Biochemist: The target is a DUF4440 domain-containing protein from Francisella: MKKIIIVIASMLIALTANATGDCSNKSFNDIKSKARQMEQAWDSADVEKVVSFYADDFIYMSGGKPYTTKNAVLKHYVDGFAANSSGKRDMGKLKLNYQYCRNLDQNYQLVILKFIWTSSDGKVASGHDLLVWHKDSKGDYEIIVDFPQ
The starting nanobody, numbered sequentially, is: QVQLQESGGGLVQAGDSLRLSCAASGRTDDILAMGWFRQAPGKEREFVAGIYLLFGGTHYADFVKGRFTISRDNVKNTVYLQMNSLKPEDTAVYYCAASRNFIRLIREEKYDYWGQGTQVTVSS

The two are predicted to dock like this:
Amino acid sequence: MKKIIIVIASMLIALTANATGDCSNKSFNDIKSKARQMEQAWDSADVEKVVSFYADDFIYMSGGKPYTTKNAVLKHYVDGFAANSSGKRDMGKLKLNYQYCRNLDQNYQLVILKFIWTSSDGKVASGHDLLVWHKDSKGDYEIIVDFPQ
Amino acid sequence: QVQLQESGGGLVQAGDSLRLSCAASGRTDDILAMGWFRQAPGKEREFVAGIYLLFGGTHYADFVKGRFTISRDNVKNTVYLQMNSLKPEDTAVYYCAASRNFIRLIREEKYDYWGQGTQVTVSS
Repeated sequence: MKKIIIVIASMLIALTANATGDCSNKSFNDIKSKARQMEQAWDSADVEKVVSFYADDFIYMSGGKPYTTKNAVLKHYVDGFAANSSGKRDMGKLKLNYQYCRNLDQNYQLVILKFIWTSSDGKVASGHDLLVWHKDSKGDYEIIVDFPQ
Repeated sequence: QVQLQESGGGLVQAGDSLRLSCAASGRTDDILAMGWFRQAPGKEREFVAGIYLLFGGTHYADFVKGRFTISRDNVKNTVYLQMNSLKPEDTAVYYCAASRNFIRLIREEKYDYWGQGTQVTVSS
């Protein structure tokens, strides 16, 4: 009786520990750091640095349209945010809040995030984004899939 | 095919300035990033500075500390490294490199084309 109850409680604890989506695990620290760098590059309108986080062979789906080169993604962002008369580009502020994280294996991590974009005049847009990060042979992470909603 | 030619190296004294140039020739229309690397004797090659050619975003190694400035002239297909307040520790062969993509500029293995290098020697 007592031994059976202890085993059931231990199994329930193990099941909750294996639940998906906990980005607080230290195994996600590198891709969380990448998110902060992407936010900083976006906020500075450094579009080339933003797209530099993508792998060479990535897939980006936005608005039902595929983008498979960094130049195509860069052009997509540039067309959305024209430079002013002084040549200065304002892309607003971007927040990338990781909500669900999963190790697919030791070299691939899946993230579902909430993005929040705020224009310089205070307009807000938000949505969700699915990312797959790949750790290359140098131990560095690059995005291979980007699928915003 | 792209060819990169460095120039502007030489012997200078500590505290002096030097300007390196890297001229790109051949099929340059799809070059999107360029960088400077250096290699001192007995050391691994290390990143110095990089620039994106479309909008001019830059990145510098921490040891630069505002002493070096990378710039571009898209008309001449040339990238420059202005090196000020030179130190003996800056003595190295300096290499220019180029990529056909928007890479993270510090990633040496992401560059497709390399120059022959130019020697910079800084005496104390």

Structural biologist: Every structure and every effect on binding here is a computational prediction, not a measurement.

Biochemist: Tell me if Y to F at position 52 of the nanobody compromises binding.

Structural biologist: No, predicted binding is intact. Either ring in this CDR2 position rests against target E48 and K49, so the hydroxyl seems to add little here. With no clear gain, the incumbent stays.

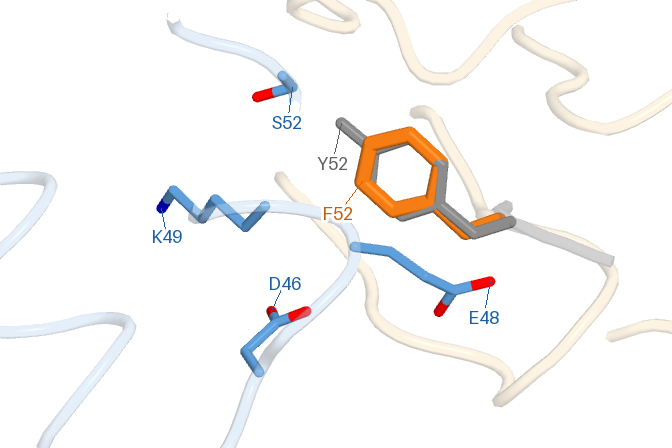
Y to F at position 52 near target E48 and K49, with the old side chain gray, the new one orange and target residues blue. These views use one predicted model apiece and draw its polar contacts as dashes; a bond that most other predictions lack is treated as absent in the text.

Biochemist: Is R to H at position 107 a downgrade from the incumbent?

Structural biologist: Yes, a predicted downgrade. In CDR3, R107 forms salt bridges with target D136 and D140. Histidine is shorter and mostly uncharged, probably a poor partner for them, and the mutant has no reliable pose.

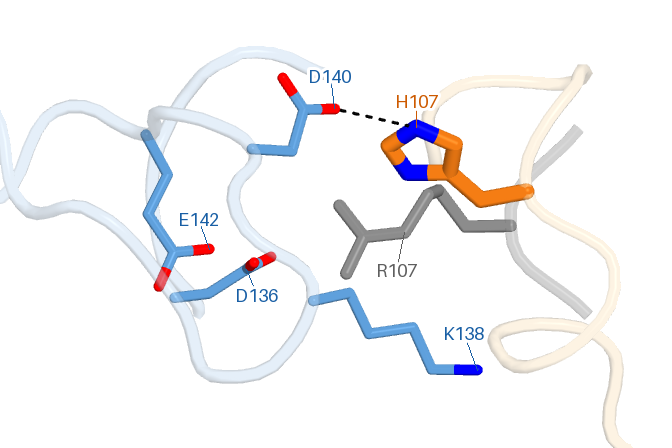
R to H at position 107, near target D136 and D140.

Biochemist: After I to Y at position 103, does binding go down?

Structural biologist: No, it is predicted to go up. Isoleucine in this CDR3 position only grazes target S52 and K70. Tyrosine lies against target D56 and hydrogen-bonds to it, which plausibly outweighs binder N101 losing its own bond to that aspartate. This becomes the incumbent.

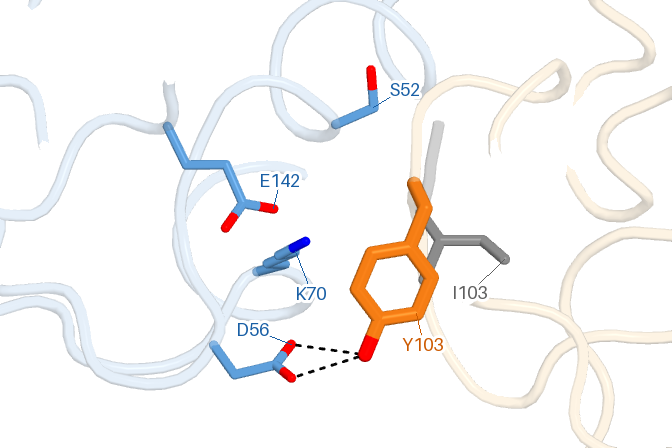
I to Y at position 103, near target S52, D56 and K70.

Biochemist: Estimate whether L to K at position 32 improves, impairs or maintains binding.

Structural biologist: It likely maintains it. In CDR1, L32 only brushes target N71. Lysine forms a salt bridge with target D105, but in a different pose, so it is not simply an extra contact. We keep leucine.

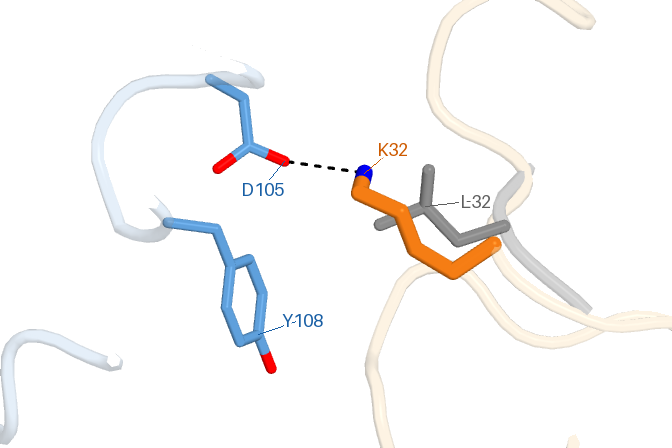
L to K at position 32, near target D105 and Y108, with the old binder overlaid on the new pose.

Biochemist: Is N to Y at position 101, with Y to T at 103, likely to be harmful?

Structural biologist: Yes, likely very harmful. No dependable pose emerges. Threonine is probably too short to replace tyrosine's bond to target D56, and a ring at 101 may crowd target K70, where asparagine sits. I cannot separate the two effects.

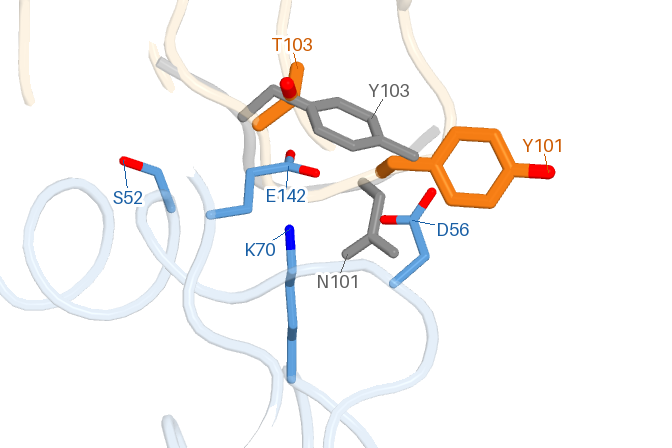
N to Y at position 101 and Y to T at 103, near target D56 and K70.

Biochemist: Claim: the mutant with N to Q at position 101 and R to K at 107 binds about as well as the incumbent. True or false?

Structural biologist: False; it is predicted to bind far worse, with no trustworthy pose. Glutamine lengthens the side chain beside target K70. Lysine keeps the charge but lacks arginine's broad guanidinium group, which may be needed to span target D136 and D140. Either mutation could be responsible.

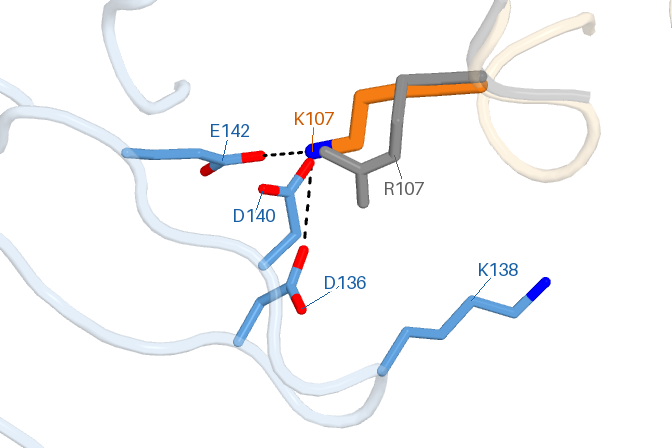
R to K at position 107, near target D136 and D140.

Biochemist: Tell me if Y to F at position 52 compromises binding now that we carry Y103.

Structural biologist: Yes, this time predicted binding suffers. The ring still meets target E48 and K49, so the contacts don't explain the drop. Tyrosine stays.

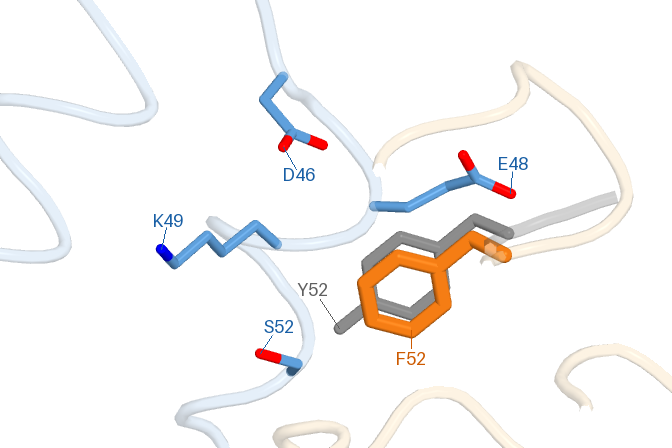
Y to F at position 52, near target E48 and K49.

Biochemist: Is L to I at position 54, with Y to I at 103, a downgrade?

Structural biologist: Yes, a computed downgrade. Position 54 in CDR2 keeps its backbone hydrogen bond to target E48, whereas I103 gives up target D56 and only skims target S52. That makes 103 the likelier cause, though this mutant doesn't isolate it.

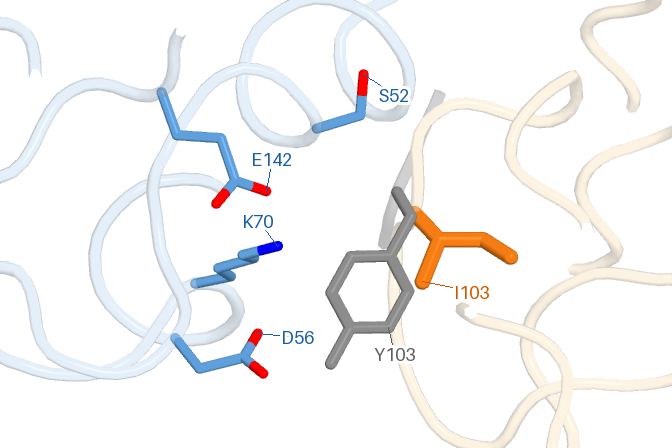
Y to I at position 103, near target S52 and D56.

Biochemist: After L to Y at position 32, does binding go down?

Structural biologist: Yes, sharply in the prediction, and the pose becomes uncertain. Leucine's faint contact with target N71 doesn't account for that. The bulky ring may be hard to accommodate.

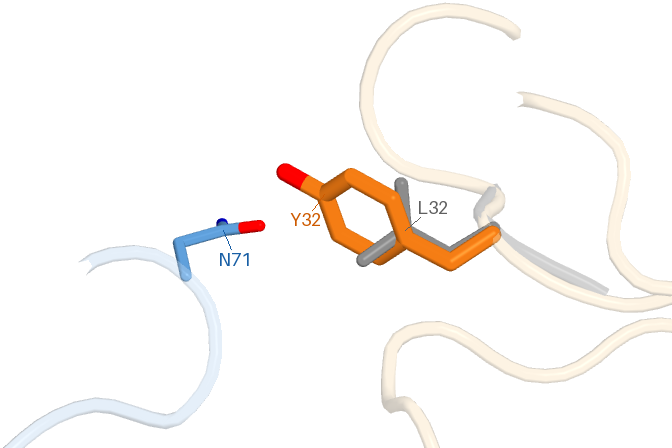
L to Y at position 32, near target N71, with the mutant overlaid on the earlier pose.

Biochemist: Does F to L at position 55 improve, impair or maintain binding?

Structural biologist: It likely improves it. Leucine trades phenylalanine's contact with target V78 for V47, still touching target E48 and L74. Binder L54 now meets target L74, and the backbone of binder G56 and G57 hydrogen-bonds to target E48. The smaller side chain seems to let CDR2 settle around that glutamate. This is the new incumbent.

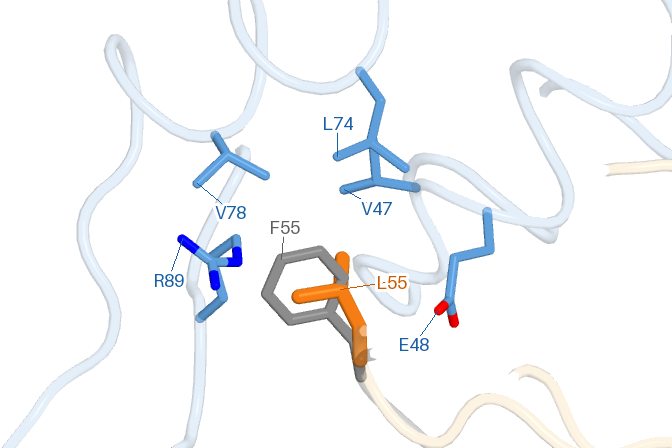
F to L at position 55, near target V47, E48, L74 and V78.

Biochemist: Is G to A at position 57, with R to N at 107, likely to be harmful?

Structural biologist: Yes, likely severely so, leaving no credible pose. Neutral asparagine cannot replace the incumbent's salt bridges to target D136, D140 and E142. Alanine may also distort the backbone that binds target E48, so the blame remains unassigned.

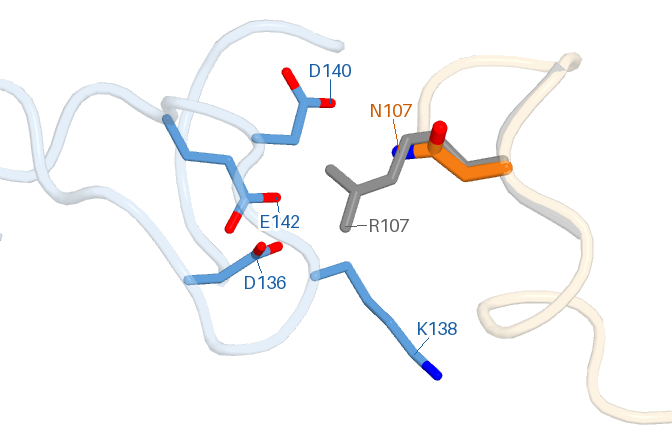
R to N at position 107, near target D136, D140 and E142, with the mutant overlaid on the earlier pose.

Biochemist: Claim: Y to I at position 103 alone leaves binding about equal. True or false?

Structural biologist: False; predicted binding is weaker. Isoleucine has no hydroxyl to offer target D56 and hardly reaches target S52. Binder R104 gains contact with that serine, apparently too little to compensate.

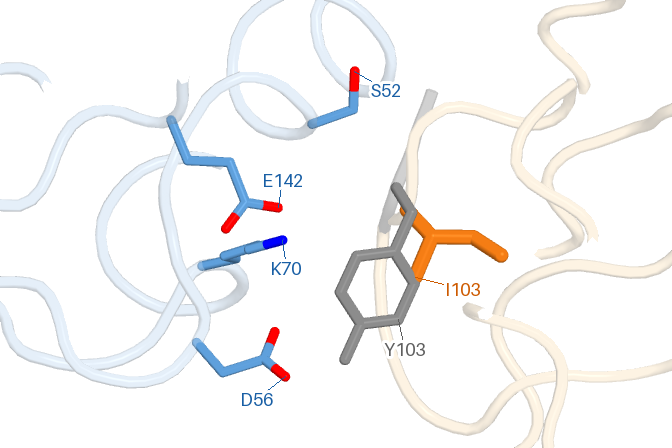
Y to I at position 103, near target S52 and D56.

Biochemist: Tell me if L to P at position 32, with E to D at 109, compromises binding.

Structural biologist: It doesn't; it is predicted to strengthen it, and both mutations are carried forward. P32 has no stable target contact. In CDR3, D109 lies against target K138 as glutamate did, while binder R107 shifts its packing from target D140 to K138. Proline might stiffen CDR1, or the shorter acid might make room for R107, but neither can be credited alone.

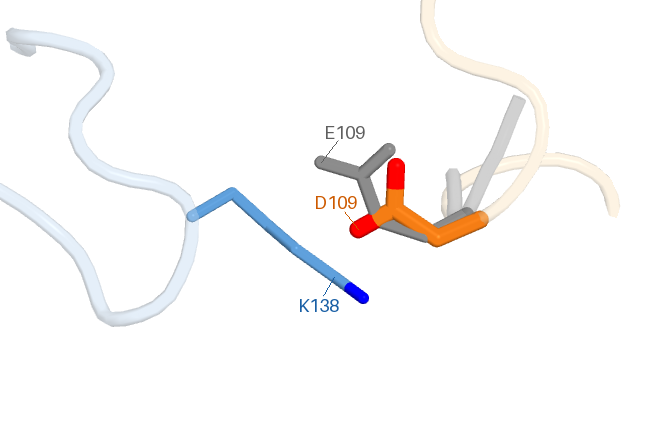
E to D at position 109, near target K138.

Biochemist: Is R to N at position 107, by itself, a downgrade?

Structural biologist: Yes, a predicted downgrade. The salt bridges to target D136 and D140 give way to a hydrogen bond with D140. Binder D109 gains a salt bridge to target K138, yet the acidic patch still seems to need arginine.

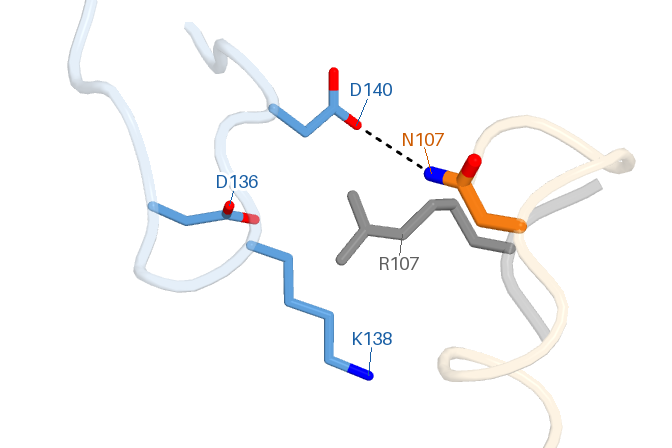
R to N at position 107, near target D136, K138 and D140.

Biochemist: After Y to I at position 103 in this incumbent, does binding go down?

Structural biologist: Yes, it goes down in the model. Position 103 again loses target D56, and binder R104 loses its hydrogen bond to the backbone of target Y141. A new bond from binder Y52 to target S52 doesn't appear to make up for it.

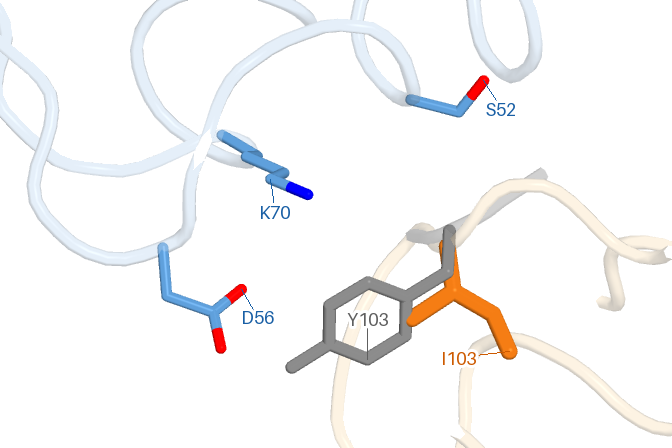
Y to I at position 103, near target S52 and D56.

Biochemist: Estimate the effect on binding of L to F at position 55, with F to L at 102.

Structural biologist: It likely impairs it. F55 swaps target V47 for V78, while binder L54 loses target L74 and binder G56 and G57 release target E48. In CDR3, L102 keeps the backbone bond to target K70 but no longer packs against it or target L74. Both mutations plausibly loosen the fit.

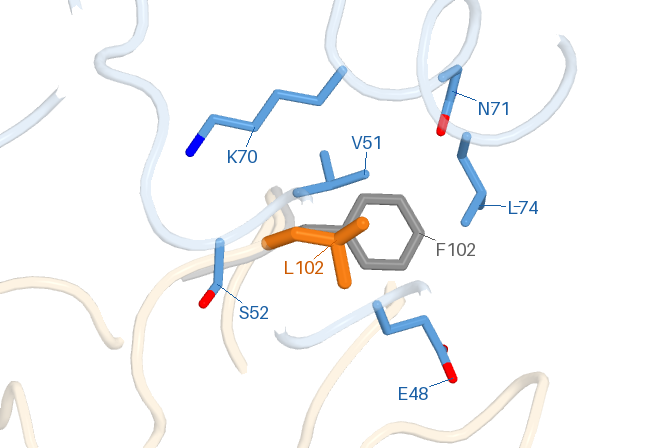
F to L at position 102, near target E48, V51, K70 and L74.

Biochemist: Which design is best overall?

Structural biologist: The incumbent, carrying P32, L55, Y103 and D109. It is predicted to bind far better than the start, with a confidently modelled interface: QVQLQESGGGLVQAGDSLRLSCAASGRTDDIPAMGWFRQAPGKEREFVAGIYLLLGGTHYADFVKGRFTISRDNVKNTVYLQMNSLKPEDTAVYYCAASRNFYRLIREDKYDYWGQGTQVTVSS

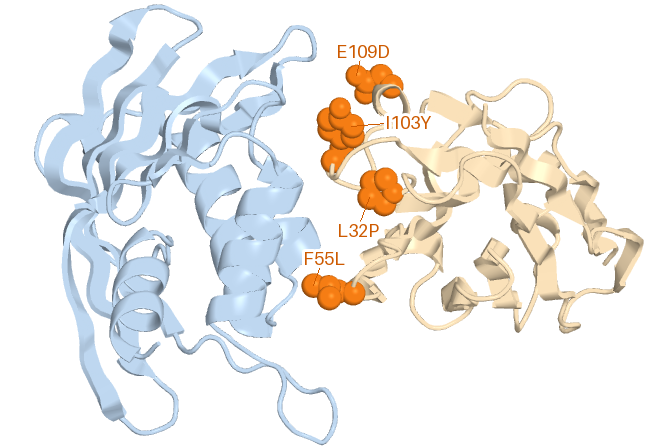
The final complex, with the target pale blue, the binder pale orange and the mutated side chains as orange spheres.

Biochemist: What does this target want from a binder?

Structural biologist: On its helical surface, the predictions favor a CDR2 backbone wrapped around target E48, with tyrosine at binder position 52, leucines at 54 and 55, and glycines at 56 and 57. They favor the ring of binder F102 against target V51, K70 and L74, flanked by N101 and Y103, both hydrogen-bonding to target D56.

At the acidic patch, they favor arginine at binder position 107 for target D136 and D140, supported by binder R104, which also pairs with D140 but is untested by mutation. Binder D109, beside target K138, is favored together with P32.

They argue against replacing R107, against isoleucine at 103, and against aromatic rings at 32 or 55. Enlarging N101 or G57 is also suspect, though each appears only alongside another mutation.